The target is a polymerase beta nucleotidyltransferase domain-containing protein from the Asgard group.

Target sequence: MERKLLERLKKDFSKLAKDPEVLAILLYGSHARGEASSRSDIDICIVAPKTKDQVELLRKAWREVGGKYDLWLFEELPLYIQAEIIDTHKVVYCKDLPELFEYFYPYRKRIAEFRYRQKMALGDGLDS

Starting minibinder sequence: NIEKEFKKLFRILIKIMMLLAKIRKLIRRDDGDDKDGKEIIKELIKRFFRKFKQLPKLMKRIEKRIEEEEKKKQ

Backbone model:
Amino acid sequence: MERKLLERLKKDFSKLAKDPEVLAILLYGSHARGEASSRSDIDICIVAPKTKDQVELLRKAWREVGGKYDLWLFEELPLYIQAEIIDTHKVVYCKDLPELFEYFYPYRKRIAEFRYRQKMALGDGLDS
Amino acid sequence: NIEKEFKKLFRILIKIMMLLAKIRKLIRRDDGDDKDGKEIIKELIKRFFRKFKQLPKLMKRIEKRIEEEEKKKQ
């Protein structure tokens, strides 16, 4: 279930969480929404806004947890996915919740503007 | 309903595009010989095909939903 998965994730990501570049590790997607099946990907977002090398951080994460999870850095994701993460994530690890909230703030503003313009153009029913 | 199915389609298409972008990024970066970049690329290609294979079933469901909605308009 979600609780057992979150406990496993906290364990699996415990070493990566010690990396000073990592601000947060978040579960998102169908598992975070409570809509997962046995075939569902386990979607993990690594929030590391100050990383000097995104590819190396990804490779490090792969070495530590392997191919068990679908790993993404927050800033490489399209706005639609970033919005889903902000709305629905479960926290696997967070170094500093106020810092994460502040980091998300400009994205929340951009997402709100996008949703408003989409609503004006297409009417209700496209936002999630 | 049909809107829920279109949301699923959109998510699958976005994931496919994200996987392709990541694969391209890793291929362009793969100038280090001590990294597991080739194994990551191989796994991402596998995930791409797994996602791509979900499309035929979803498209059939969407077609059935459209057909059902057309019958209701009659």

All structures described here, and every gain, loss or neutral effect, are computational estimates rather than measurements.

The variant K15F+L19D+G37W underperforms the starting design, its parent, in silico. On the binder's first helix, K15 forms salt bridges with target D41, D43 and D70, and F15 trades them for packing against target Y28, W72, L77 and I81. D19 nearly loses the contact that leucine makes with target W72, while W37, on the second helix, reaches target V55 and R59. The added aromatic packing apparently fails to repay the lost charge pairing and leucine contact.

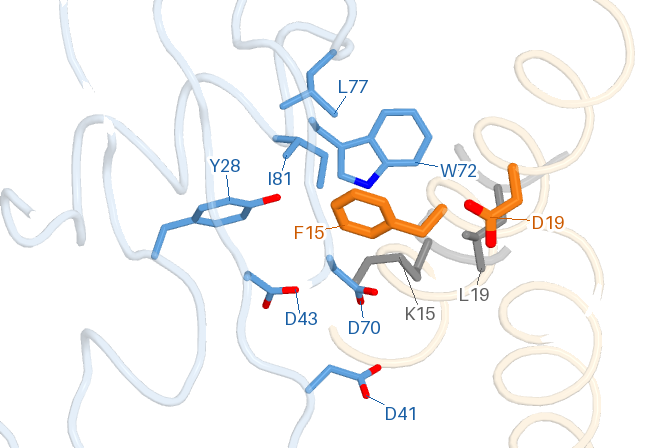
K15F and L19D near target D41, D43, D70 and W72, with old side chains in gray, new ones in orange and target residues in blue. Throughout, dashed lines are the polar contacts of just the one model drawn; the text counts only contacts that most of the models share.

Predicted affinity decreases with E3K+I14S. Binder position 3 has no stable target contact with either side chain. I14 lies against target Y80 and I81, whereas S14 keeps only Y80, to which it adds a hydrogen bond. A small polar residue is probably a poor substitute for isoleucine on this hydrophobic patch.

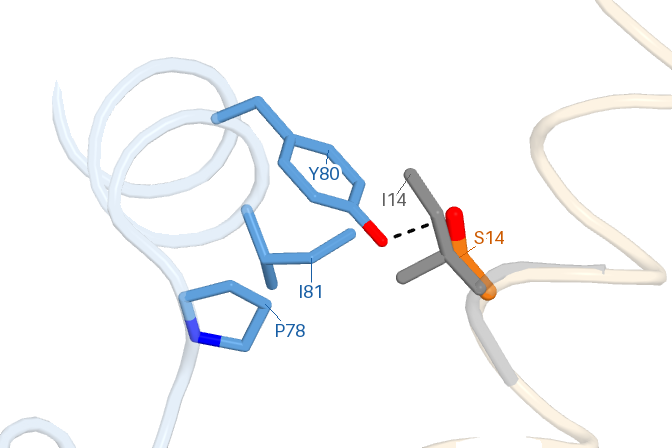
I14S beside target P78, Y80 and I81.

For M18Y+L26V, the predicted effect is strongly negative, and the complex cannot be modelled with confidence. In the parent, binder M18 fits against target W72, L77 and P78, and binder L26 covers target V55 and L58. A rigid tyrosine may crowd the first site and a shorter valine may underfill the second, but no reliable structure is available to check either idea.

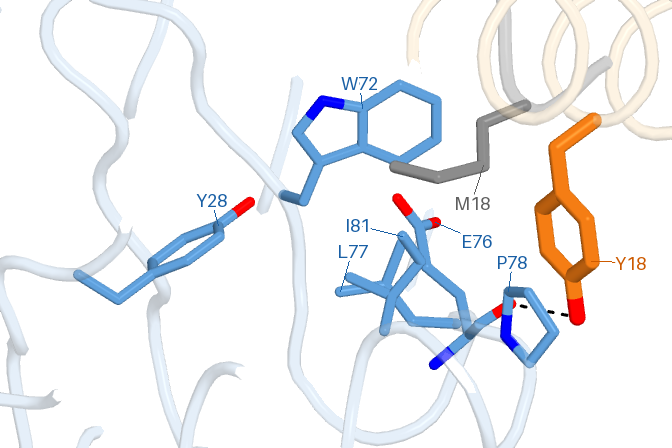
M18Y among target W72, L77, P78 and I81.

E3R+I40V+R50F underperforms the parent by a wide margin in silico. Binder position 3 again makes no lasting contact. On the second helix, shortening I40 to valine keeps target W62 but loses R59, and F50 gives up the arginine's salt bridge to target D41 without finding another partner. Either loss could contribute to the drop.

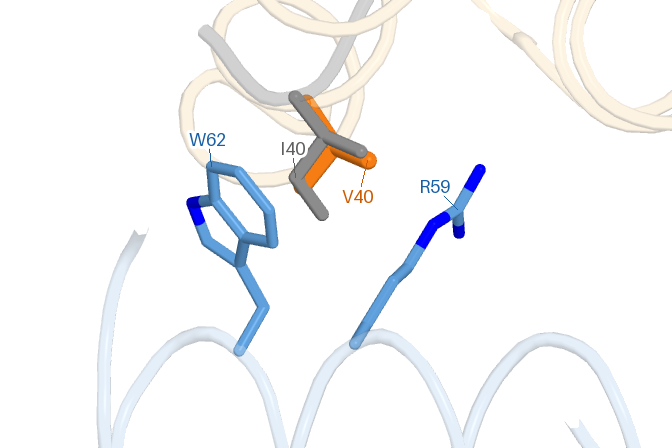
I40V next to target R59 and W62.

M18A+R29Y leaves predicted affinity essentially unchanged, and the parent is kept. Binder A18 still touches target W72 and P78, though no longer L77, and nearby binder I14 gains P78. Binder Y29 replaces a salt bridge to target D53 with a hydrogen bond, keeps target V55, and packs against target R59, where arginine faced a like charge. Both mutations may be tolerated, or their effects may cancel.

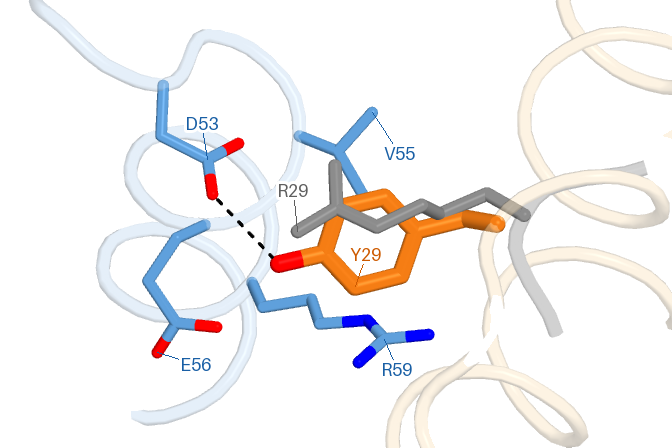
R29Y with target D53, V55 and R59.

With R29Y+K51N, the predicted effect is negative. Binder Y29 again hydrogen-bonds to target D53 and rests on V55 and R59. Binder N51 only grazes target D41, with which lysine forms a salt bridge. Since R29Y also occurs in a neutral variant, this lost charge pair is a plausible cause, although the absence of M18A could also matter.

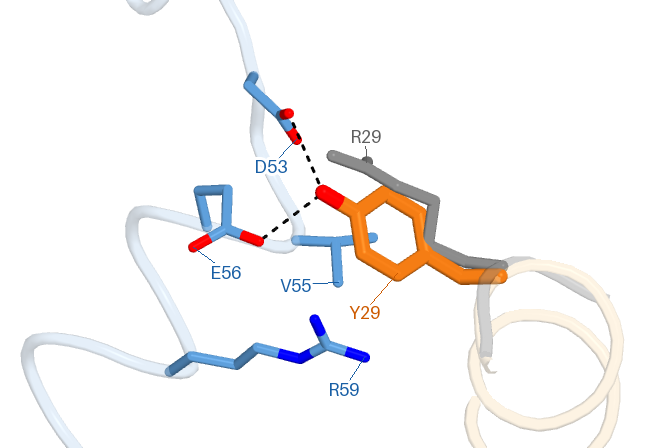
R29Y facing target D53, V55, E56 and R59.

Predicted affinity falls for D36E+R47N. The longer binder E36 gains a salt bridge with target R63. However, binder R47 pairs with target D70 and hydrogen-bonds to the backbone of target G67 and Y69, and N47 retains just a hydrogen bond to D70. Arginine's reach and charge seem to be worth more than the new pairing at position 36.

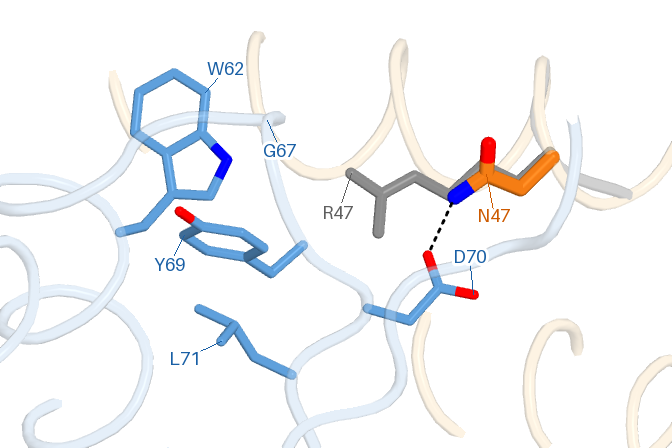
R47N near target G67, Y69 and D70.

The variant I14K+K15R+E43G strongly underperforms in silico and yields no reliable binding geometry. It places a charge where binder I14 meets target Y80 and I81, reshapes the cation facing the target's aspartates, and removes the side chain that lies on target W62. Glycine may also destabilize the second helix. These possible causes cannot be separated.

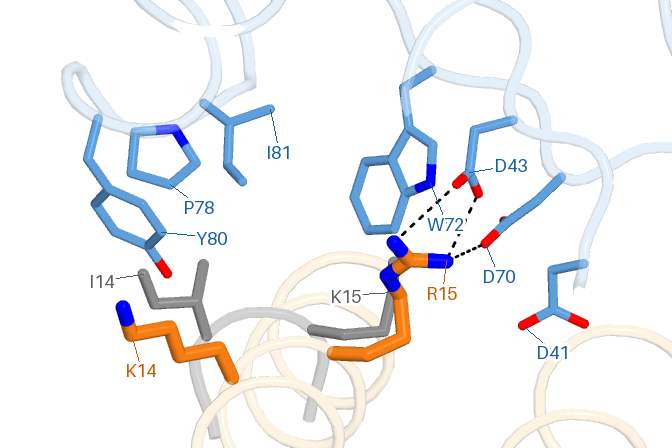
I14K and K15R with target D41, D43, D70, Y80 and I81.

R29S+G37W+E43W decreases predicted affinity. Binder S29 keeps target V55 but loses the D53 salt bridge, and binder W37 again lies on target V55 and R59. Binder W43 leaves target W62 for G67, Y69 and D70, hydrogen-bonding to the G67 backbone. Binder R47 gains a salt bridge to target D41 but loses its backbone hydrogen bonds, suggesting that the tryptophan displaces a useful neighbour.

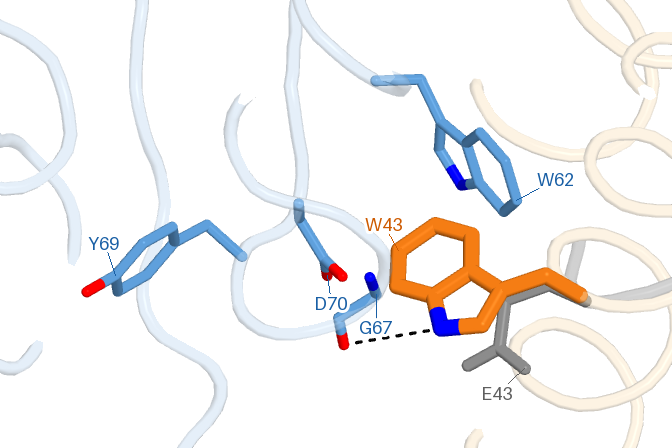
E43W among target W62, G67, Y69 and D70.

The predicted effect of R11E+R29Y is negative. Binder R11 forms a salt bridge with target E84 despite sitting close to the positive target R33, whereas E11 holds on to neither. Binder Y29 makes much the same contacts as before. The charge reversal is the likelier liability, since it removes the E84 pairing and creates none with R33.

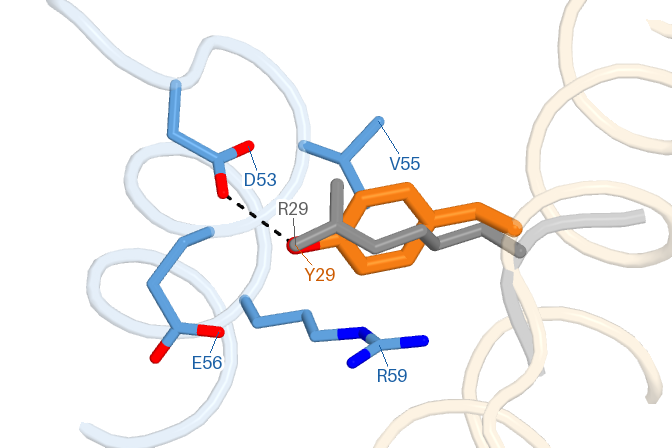
R29Y alongside target D53, V55 and R59.

E3D+L26R+K35R underperforms the parent in silico. Binder positions 3 and 35 have no persistent target contacts before or after mutation. Binder R26 keeps target V55 but loses L58, as does neighbouring binder K22. This points to a preference for a hydrophobic side chain against these aliphatic target residues.

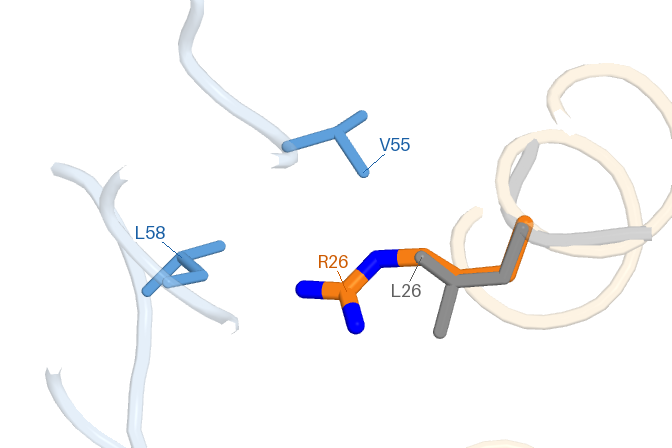
L26R against target V55 and L58.

Predicted affinity is lower with M18L+K35E. Binder L18 keeps target W72 and P78 but loses L77, binder K15 loses its salt bridge to target D41, and position 35 stays out of contact. The same losses occur in the neutral variant containing M18A, so the contacts do not explain this result.

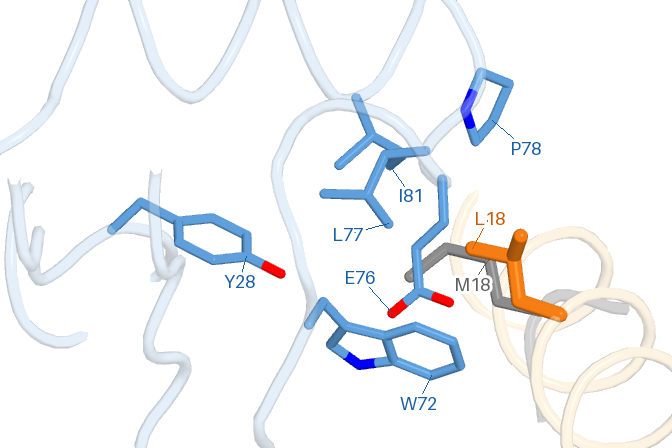
M18L near target W72, L77 and P78.

M18A+D36I+R50K outperforms the parent in silico. Binder A18 again sits against target W72 and P78, with binder I14 extending to P78. Where binder D36 hardly reaches target R63, I36 packs against R59, W62 and R63, presumably using the aromatic ring and the arginines' aliphatic stems. Binder K50 preserves the salt bridge to target D41 and adds a hydrogen bond to the target R39 backbone. No mutation is tested alone, so the gain belongs to the set, and all three are carried forward as the new parent.

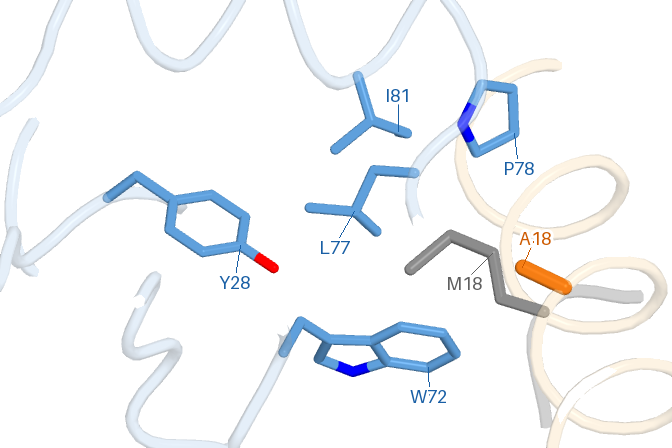
M18A with target W72, L77, P78 and I81.

On this parent, K22L+L26K sharply decreases predicted affinity. Binder K22 packs against target L58 and W72, hydrogen-bonds to the L71 backbone and forms a salt bridge with E76, while L22 merely rests on E76. Binder K26 loses target L58 and scarcely touches V55. The swap leaves the binder's composition intact but appears to mismatch both sites, removing a cation from an acidic partner and placing one on a hydrophobic surface.

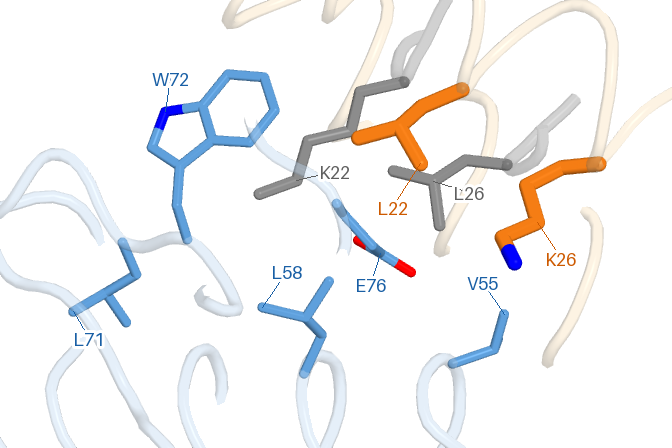
K22L and L26K with target V55, L58, L71, W72 and E76.

K15L+A18G+R47M has a large negative predicted effect. Binder L15 packs against target W72 and I81 but cannot keep the salt bridges to D43 and D70. Binder M47 still touches target D70, without arginine's salt bridge or backbone hydrogen bonds. Binder G18 loses target P78, almost loses W72, and may loosen the helix. A new salt bridge from binder K51 to target D70 is evidently not enough to compensate.

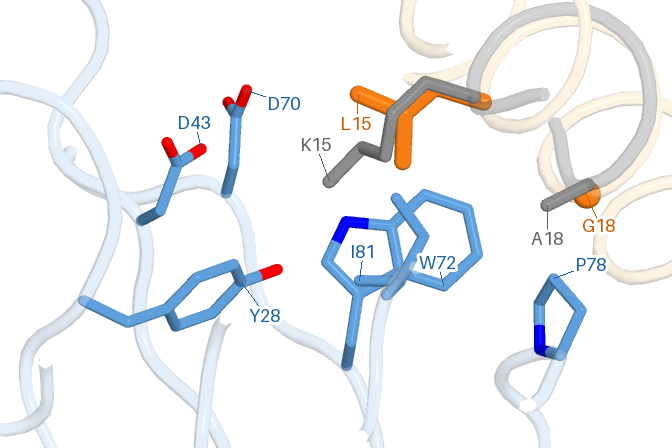
K15L and A18G near target D43, D70, W72, P78 and I81.

A18E+K50N underperforms severely in silico, with no dependable model of the complex. Binder E18 would bring a negative charge to target W72 and P78, close to the acidic E76. Binder N50 cannot reproduce lysine's salt bridge with target D41. Both are plausible penalties, though neither can be confirmed structurally.

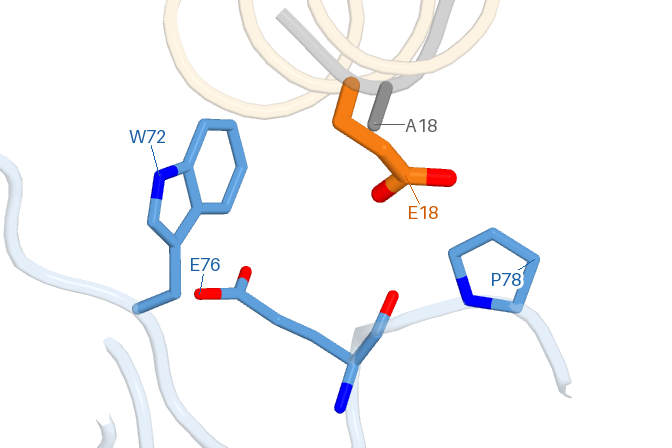
A18E beside target W72, E76 and P78.

Predicted affinity decreases steeply with K7W+I40W. Binder W7 packs against target Y80, replacing a backbone hydrogen bond to that residue. Binder W40 touches the same target residues as isoleucine, namely L58, R59 and W62, but binder L26 loses L58 and binder I36 loses R59. The bulky ring may push its neighbours off the target, although these shifts only partly account for so large a drop.

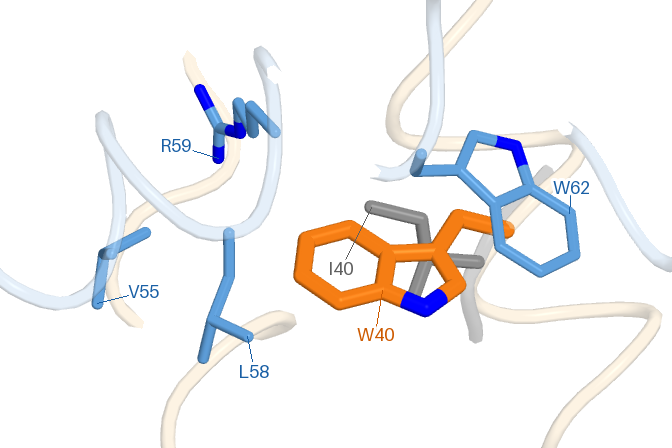
I40W among target L58, R59 and W62.

For F10T+E43D, the predicted effect is positive. Binder F10 has no stable contact in the current parent, whereas the smaller T10 packs against target Y80. Binder D43 stays on target W62, while binder R47 gains a salt bridge to target D41 and binder K50 gains packing against it. The shorter side chains may let the helices settle more favorably, though their separate contributions are unknown. Both mutations are carried forward into the new parent.

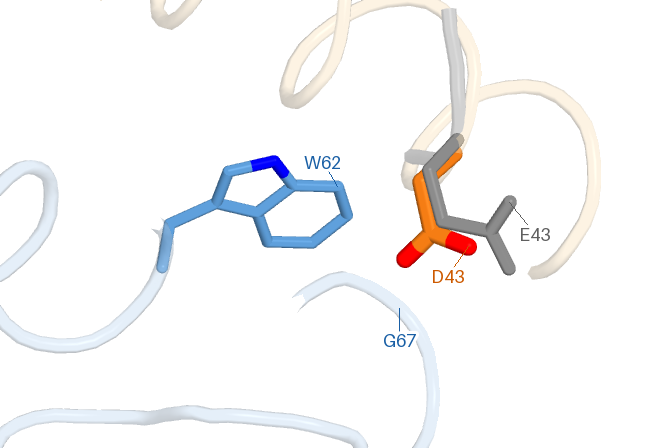
E43D next to target W62 and G67.

L19S+E69K is neutral in silico and is not retained. Binder S19 largely gives up leucine's contact with target W72, and binder position 69 stays clear of the target. Elsewhere, binder R47 loses its salt bridge to target D70, while binder K51 gains one to D41 and binder K15 hydrogen-bonds to target Y28. These changes may balance, and the leucine at position 19 appears dispensable here.

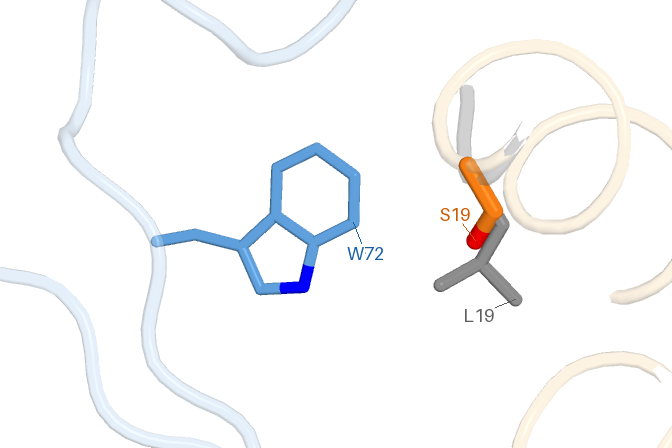
L19S beside target W72.

The best design overall is the starting sequence with F10T+M18A+D36I+E43D+R50K. It outperforms the start in silico, and its interface is predicted with confidence.

Final sequence: NIEKEFKKLTRILIKIMALLAKIRKLIRRDDGDDKIGKEIIKDLIKRFFKKFKQLPKLMKRIEKRIEEEEKKKQ

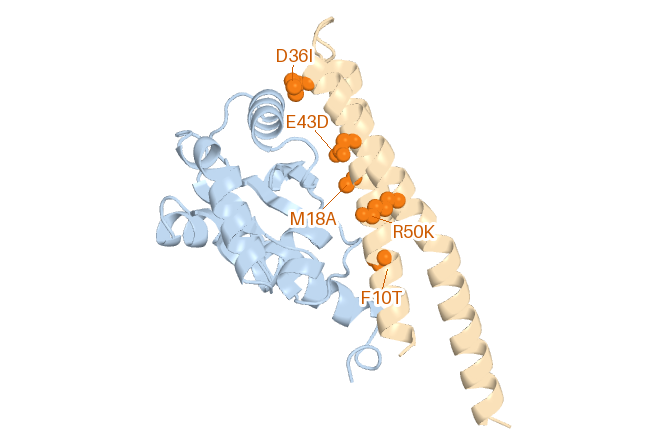
The final complex, with the target in pale blue, the binder in pale orange and side chains that differ from the start as orange spheres.

The predictions favor a binder that brings positive charge to this target's acidic residues. Binder K15, R47 and K50 serve the cluster of target D41, D43 and D70, with R47 and K50 also reaching the target backbone. Binder K22 and K25 pair with target E76, and binder R11 with target E84. Position 29 holds arginine against target D53, though tyrosine is tolerated in one combination.

Between these charges, the predictions favor aliphatic side chains of moderate size: binder I14 on target P78, Y80 and I81, binder L26 at target V55 and L58, and binder I36 and I40 around target R59 and W62. Compact residues appear to suit the remaining contacts, with binder A18 against target W72 and P78, binder T10 against target Y80, and binder D43 against target W62.

Because every variant combines mutations, these preferences remain inferences. They argue against removing the cations at binder positions 11, 15, 22, 47 and 50, placing polar or charged residues at 14 or 26, and using glycine, glutamate or tyrosine at 18. Tryptophan at 37, 40 or 43 appears only in variants with lower predicted affinity, so extra bulk is no substitute for matching charge and shape.